# Fitting a nanobody to an acidic surface on a DUF6966 protein

A surface crowded with aspartate and glutamate is costly to cover. Its carboxylates are comfortable in water, and a binder that displaces that water must offer hydrogen bonds or opposite charges in return. This site, on a DUF6966 domain-containing protein from Pseudomonas, poses that problem with acidic helices flanked by loops.

Target sequence: MTFDVENSRAIRDVASQMIILLIDGGAGEWGRTLVLQVRNLDSDPESVASNILSMYSGMGSLNDVVLSKDGKILKKENDNLDDLRERLYQLCL

Starting nanobody: EVQLVESGGGLVQTGDSLRLSCAASGSTSRIYYSAWFRQAPGKQRELVARVLRRGGTYYADFAKVRFTISRDTAKQTVYLQMSSLRPEDTAVYYCAVRRGGVFYWGQGTQVTVSS

A model of the two together, with the target as the first chain:
């Protein structure tokens, strides 16, 4: 993937929305991991994209995260997370 | 809100091939991934393979060489192509999809592989 300013802005946008969902939905460690990656995006965008892609590897990865709160699965938020995590993957390819 | 119907199971001999089908209906547009699981008598249900909305696949070690998961989005159908079947592949095979963080399951289809 070739990186430019527009692509980095899109990654930041999508990741920022995901961070809110992840923290609010009981997956705060995943949210914190993305915060750290977004902080490095301006200085090293290709490494950030590669690191984000590695979060999708195998079972127990970002693909398997389910948002819940107070023992209840957050269906609408999970639908949104599903769309966002697919967009983030495509942006980092 | 997603309904799944498996088909294609049956009795086959060692070395045979078999294709399982899983037709999905209902609220299918936001399915994040589709999967096949299997459960042999006396064992826990285990993942065989999954395919993500974007087309990425994952296979259990026992399935990597011999099985292929695929999806026909126009038909809302997920397939499991099984080749070189062995008696240890005998199990009930279940289709599953995930949407909104919730798994939806089919009723299962029996695959029996005789020696």
């Amino acid at each position: 993937m070739t990186f430019d300013v527009e692509n980095s802005r899109a990654i930041r946008d999508v990741a920022s929305q995901m961070i809110i969902l992840l923290i609010d939905g009981g997956a705060g460690e995943w949210g914190r991991t993305l915060v750290l990656q977004v902080r490095n995006l301006d200085s090293d965008p290709e490494s950030v994209a590669s690191n984000i892609l590695s979060m999708y590897s195998g079972m127990g990865s970002l693909n398997d995260v389910v948002l819940s709160k107070d023992g209840k699965i957050l269906k609408k938020e999970n639908d949104n997370l599903d769309d966002l995590r697919e967009r983030l993957y495509q942006l980092c390819l | 809100e997603v309904q799944l119907v498996e088909s294609g199971g049956g009795l086959v001999q060692t070395g045979d091939s078999l294709r399982l089908s899983c037709a999905a209906s209902g609220s299918t547009s936001r399915i994040y991934y589709s999967a096949w699981f299997r459960q042999a008598p006396g064992k826990q249900r285990e993942l065989v393979a999954r395919v993500l909305r974007r087309g990425g696949t994952y296979y259990a070690d026992f399935a990597k060489v011999r099985f292929t998961i695929s999806r026909d989005t126009a038909k809302q159908t997920v397939y499991l192509q099984m080749s070189s079947l062995r008696p240890e592949d005998t199990a009930v095979y279940y289709c599953a999809v995930r949407r909104g963080g919730v798994f939806y399951w089919g009723q299962g289809t029996q695959v029996t592989v005789s020696s």

Every structure and binding outcome here is a computational prediction, with nothing measured. Numbering runs sequentially along each chain, without an antibody scheme. Each design modifies the best so far, called the incumbent, and is compared with it.

## R98D and G101D

In the nanobody's CDR3, R98 hydrogen-bonds to the backbone of target N63, rests against V66 and lies near the like-charged R85. Binder G101 only grazes target V66, I73 and N78. With both changed to aspartate, predicted affinity is much lower, and no reliable pose emerges. Added negative charge probably suits this acidic surface poorly, though the two effects cannot be separated.

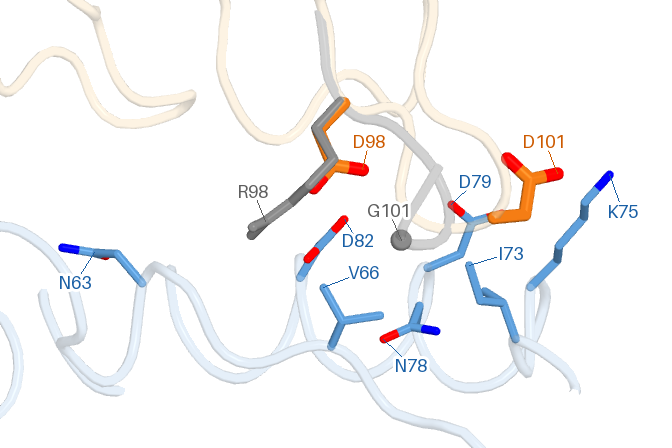
R98D and G101D overlaid on the earlier pose near target N63, V66 and N78, with old side chains gray, new ones orange and target residues blue. Each close-up shows one of several predicted models, with close polar atoms joined by dashes; some don't hold up in repeat predictions, and the text doesn't count them.

## R50H

Binder R50, in CDR2, makes only glancing contact with target G58, S61 and N63. Histidine here falls far behind in the prediction, with no dependable pose. Such light contacts do not explain the loss.

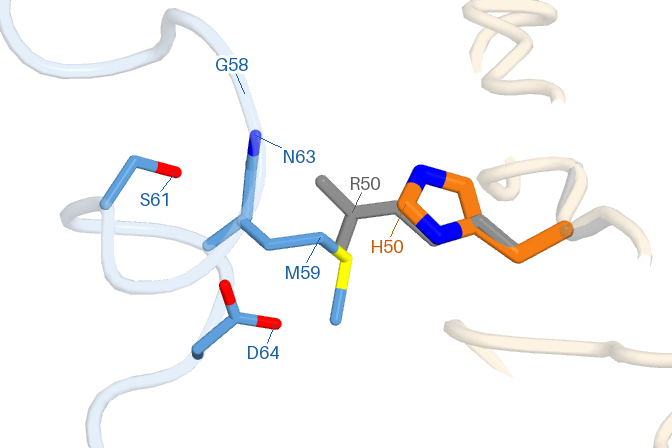
R50H overlaid on the earlier pose near target G58, S61, N63 and D64.

## Y58E

Binder Y58, also in CDR2, lies against target loop residues G58 and M59. The glutamate design comes out ahead in the prediction and becomes the incumbent.

E58 still touches target G58 and now hydrogen-bonds to its backbone, plausibly a better use of this loop than ring packing. Elsewhere, binder R30 loses a hydrogen bond to target N80, while binder R98 loses its bond to target N63 and moves clear of R85.

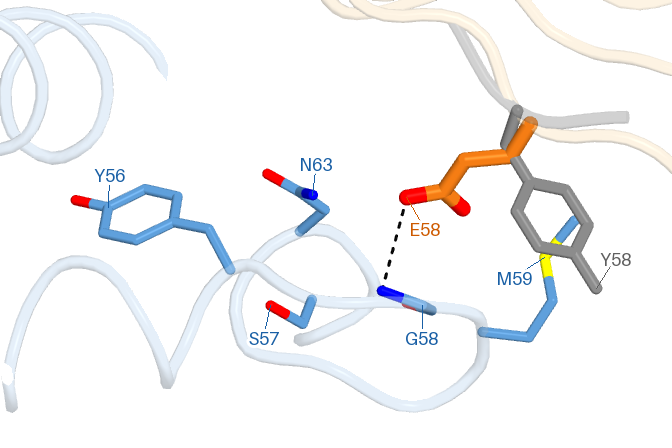
Y58E beside target G58 and M59.

## Y32F

In CDR1, binder Y32 hydrogen-bonds to target N63 and nestles against N63, D82 and R85. Swapping it for phenylalanine is predicted to be deleterious. The packing survives but the hydrogen bond goes, suggesting that the hydroxyl matters. A salt bridge to target E86 also passes from binder R54 to R53.

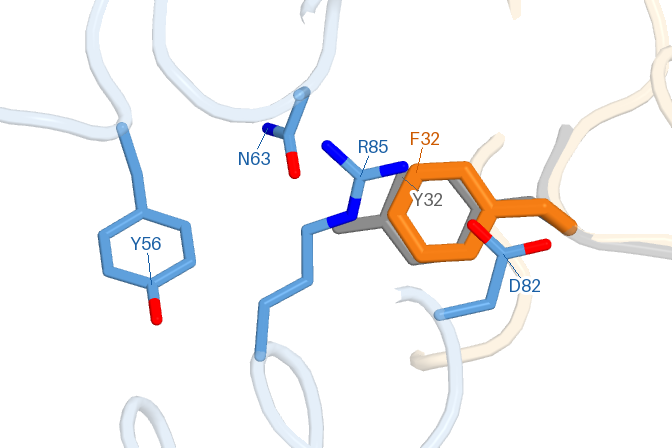
Y32F among target N63, D82 and R85.

## G100S and V102I

Binder G100 bonds to target D79 through its backbone, and its CDR3 neighbor V102 touches target I73. With serine and isoleucine in their places, predicted affinity is higher, and both carry forward.

S100 hydrogen-bonds to target D79 and meets K75, while I102 spans target I73 and K75. Binder R30 gains a salt bridge to D79 as R99 loses one, and binder R98 settles against target V66. Slightly larger side chains may fill this edge better, but this design cannot divide the credit.

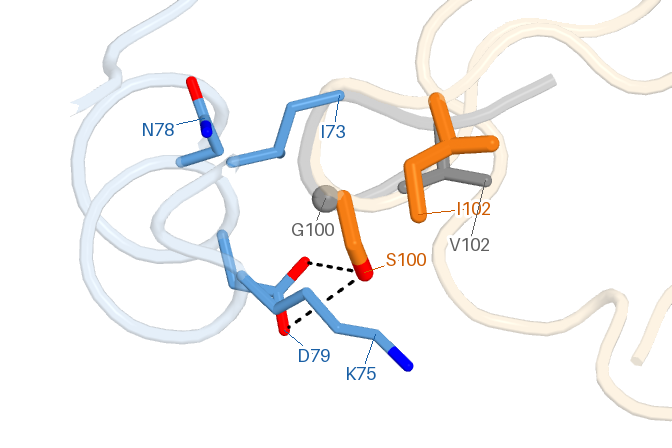
G100S and V102I beside target I73, K75 and D79.

## R30E and S100Y

Binder R30, in CDR1, forms salt bridges with target D79 and D83 and a hydrogen bond to the D79 backbone. Binder S100 engages target K75 and D79. The glutamate and tyrosine pair is far less likely to bind, by the model, which finds no convincing pose. Charge reversal beside two aspartates and added bulk are both plausible causes.

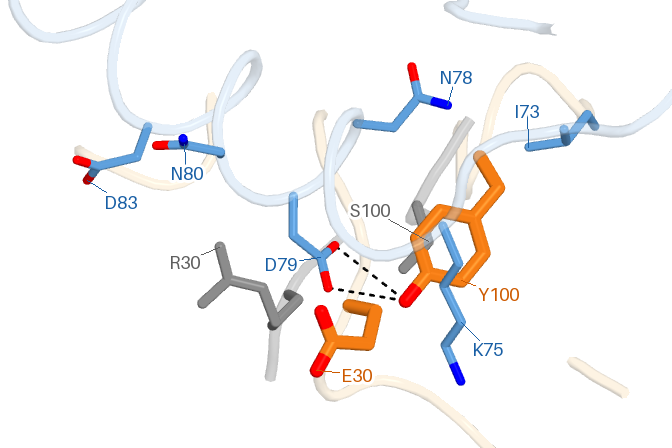
R30E and S100Y near target K75, D79 and D83.

## R53K

Binder R53, in CDR2, forms salt bridges with target D83 and E86. Lysine comes out behind in the prediction and holds no stable contact with the target. Charge alone seems insufficient, perhaps because arginine's broad guanidinium group can engage two carboxylates more easily.

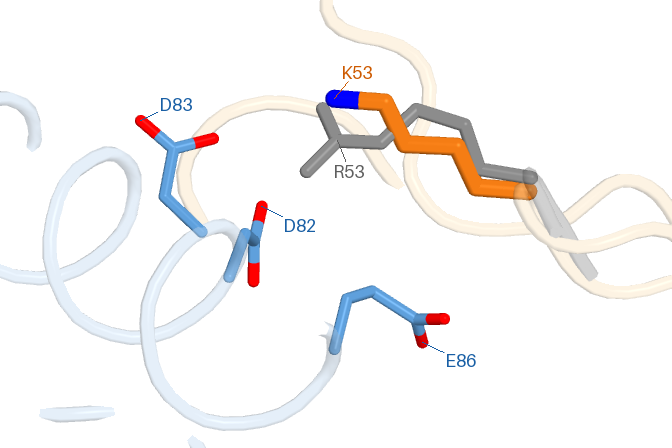
R53K near target D83 and E86.

## S100G

Binder S100 touches target K75 and hydrogen-bonds to D79. Restoring glycine, with I102 retained, lowers predicted affinity. The glycine backbone bonds to target D82 instead, and binder R98 leaves target V66. This isolates a contribution from serine, probably through its hold on K75 and D79.

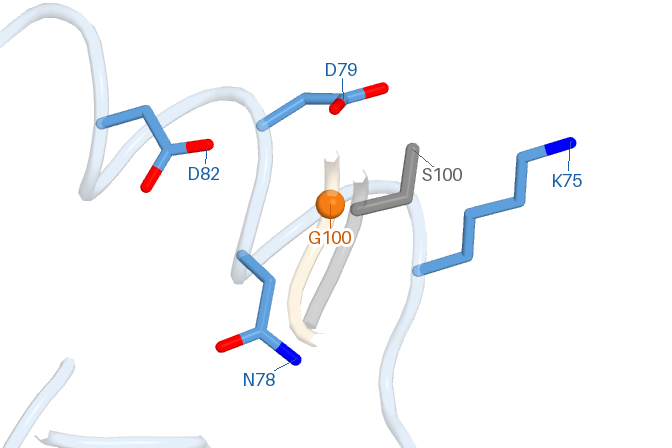
S100G near target K75, D79 and D82.

## R50G

In the current incumbent, binder R50 hydrogen-bonds to the backbone of target G58 and forms a salt bridge with D64. Removing its side chain is predicted to be strongly deleterious, leaving no trustworthy pose. Arginine's reach and charge may both be needed, which would fit the histidine result too.

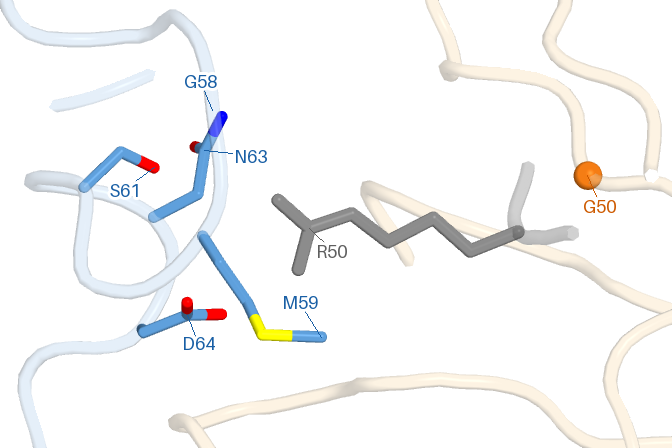
R50G near target G58 and D64.

## L52F

Binder L52, in CDR2, rests on target N63. The phenylalanine design is more likely to bind, by the model, and takes over as incumbent.

F52 keeps the N63 contact, where a flat ring may cover the amide better. Binder framework residue F37 now reaches target M59, while binder R98 and I102 lose contact with target V66 and K75, respectively. The gain could therefore reflect a shift in the whole fit.

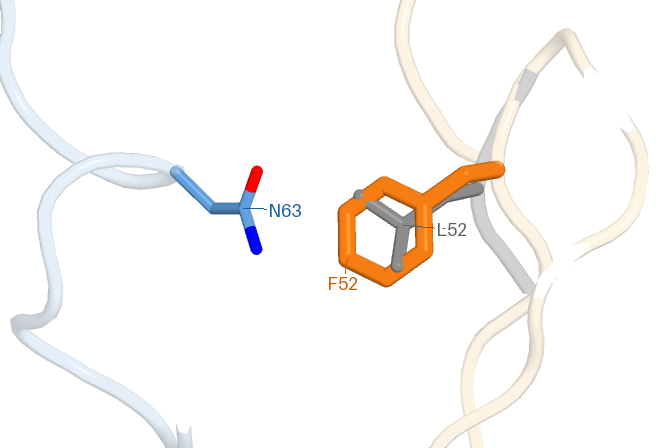
L52F against target N63.

## S100G alongside F52

Binder S100, still contacting target K75 and D79, is changed to glycine in the new incumbent. Predicted affinity is again lower, and the glycine backbone again bonds to target D82. Binder R98 and R99 gain salt bridges to target D64 and D79, while binder R30 and R53 lose theirs to D79 and E86. The exchange apparently does not make up for the serine.

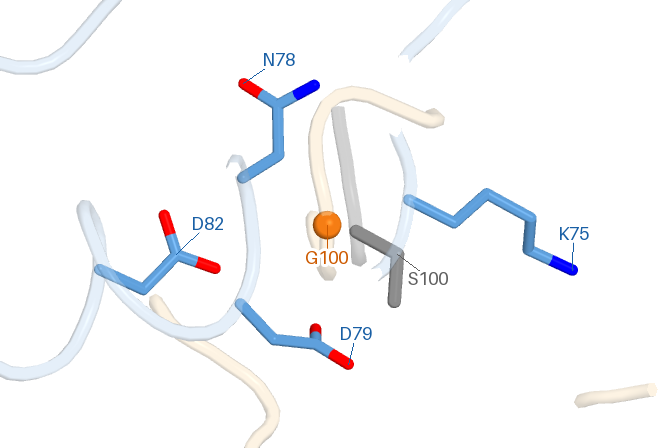
S100G beside target K75, D79 and D82.

## R50Y and R54K

Binder R50 now touches target M59 as well as G58 and D64. Binder R54, in CDR2, lies against target E86 and bonds to it through its own backbone. The tyrosine and lysine design lands far behind in the prediction.

K54 preserves the E86 contacts, but Y50 merely brushes target Y56, G58 and S61. Binder E58 trades its bond to target G58 for one to Y89, which binder F52 also touches, and binder Y33 meets target N63. Losing R50 is the likelier cause, although lysine is not tested alone.

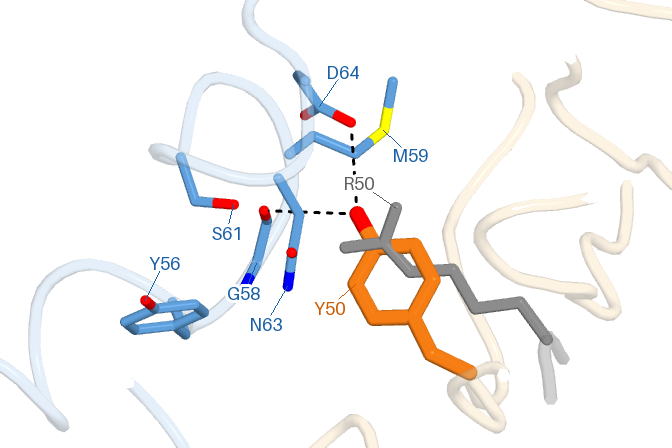
R50Y near target Y56, G58, S61 and D64.

## S100W

Tryptophan replaces binder S100, which contacts target K75 and D79. Predicted affinity drops sharply. W100 touches both residues and still hydrogen-bonds to D79, but binder R30 loses its bond to the D79 backbone. The large ring may disturb that neighboring interaction, though the contacts hardly explain so big a drop.

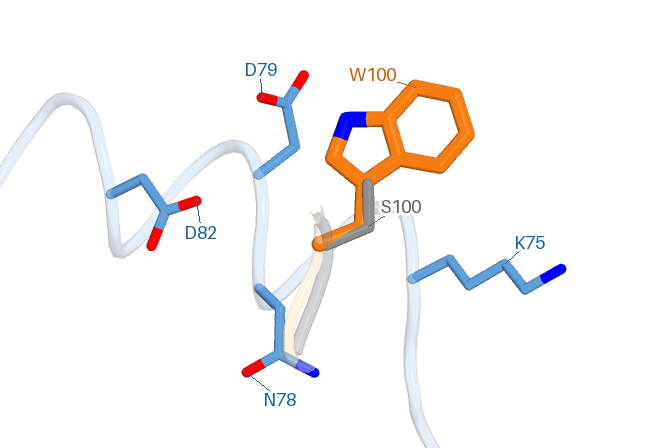
S100W beside target K75 and D79.

## Y33K

Binder Y33, in CDR1, hydrogen-bonds to target D64. Lysine makes binding much less likely, by the model, and no credible pose is found. Although lysine could pair with aspartate, the rigid ring may be needed to place a donor precisely or to support nearby binder residues.

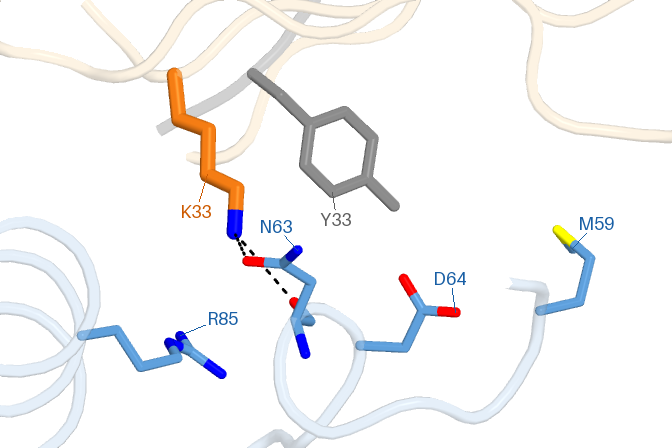
Y33K near target N63, D64 and R85.

## G101E

Binder G101 sits at the fringe of target V66, I73 and N78. Glutamate is predicted to be highly deleterious, with no reliable pose. As with the earlier aspartate, a carboxylate may be unwelcome beside these hydrophobic residues, or CDR3 may need glycine's backbone flexibility.

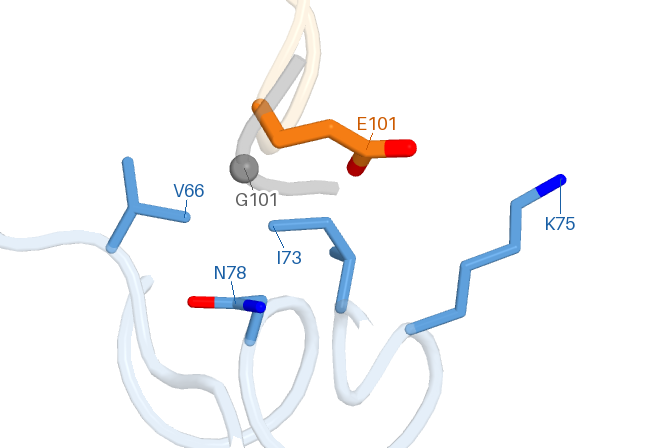
G101E near target V66, I73 and N78.

## Y32M and R54S

Binder Y32 bonds to target N63 and packs against N63, D82 and R85, while binder R54 engages target E86. Methionine and serine together come out far behind in the prediction.

Both keep their packing partners, but the hydrogen bonds to N63 and E86 disappear. Binder F37 leaves target M59, and binder I102 regains target K75. The lost hydroxyl echoes Y32F, but either substitution could contribute.

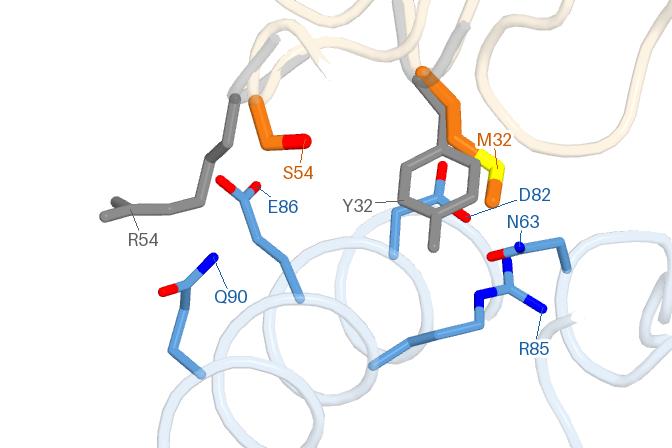
Y32M and R54S near target N63, D82, R85 and E86.

## What this target wants

The best design combines L52F, Y58E, G100S and V102I. It has a confidently modelled interface and comes out far ahead of the starting nanobody in the prediction.

Final nanobody: EVQLVESGGGLVQTGDSLRLSCAASGSTSRIYYSAWFRQAPGKQRELVARVFRRGGTEYADFAKVRFTISRDTAKQTVYLQMSSLRPEDTAVYYCAVRRSGIFYWGQGTQVTVSS

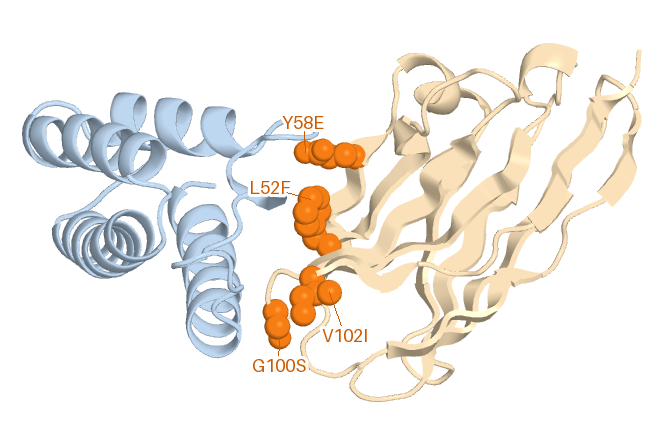
The final complex, with the target pale blue, the binder pale orange and changed side chains as orange spheres.

The predictions favor arginines facing the target's acids: binder R50 at D64, R53 at D83 and E86, and, on less direct evidence, R30 at D79 and D83 and R54 at E86. They favor tyrosines at binder positions 32 and 33, hydrogen-bonding to target N63 and D64.

Around that core, the model prefers binder F52 over target N63, E58 at the target G58 backbone, and a small, polar S100 beside target K75 and D79. Binder F37 and L47 cover target M59, and binder I102 meets target I73, though none is tested alone.

The predictions argue against replacing the anchoring arginines or tyrosines, against either glycine or a bulky ring at binder position 100, and against an acid at 101. The one added acid they favor, E58, finds a backbone partner on a target loop.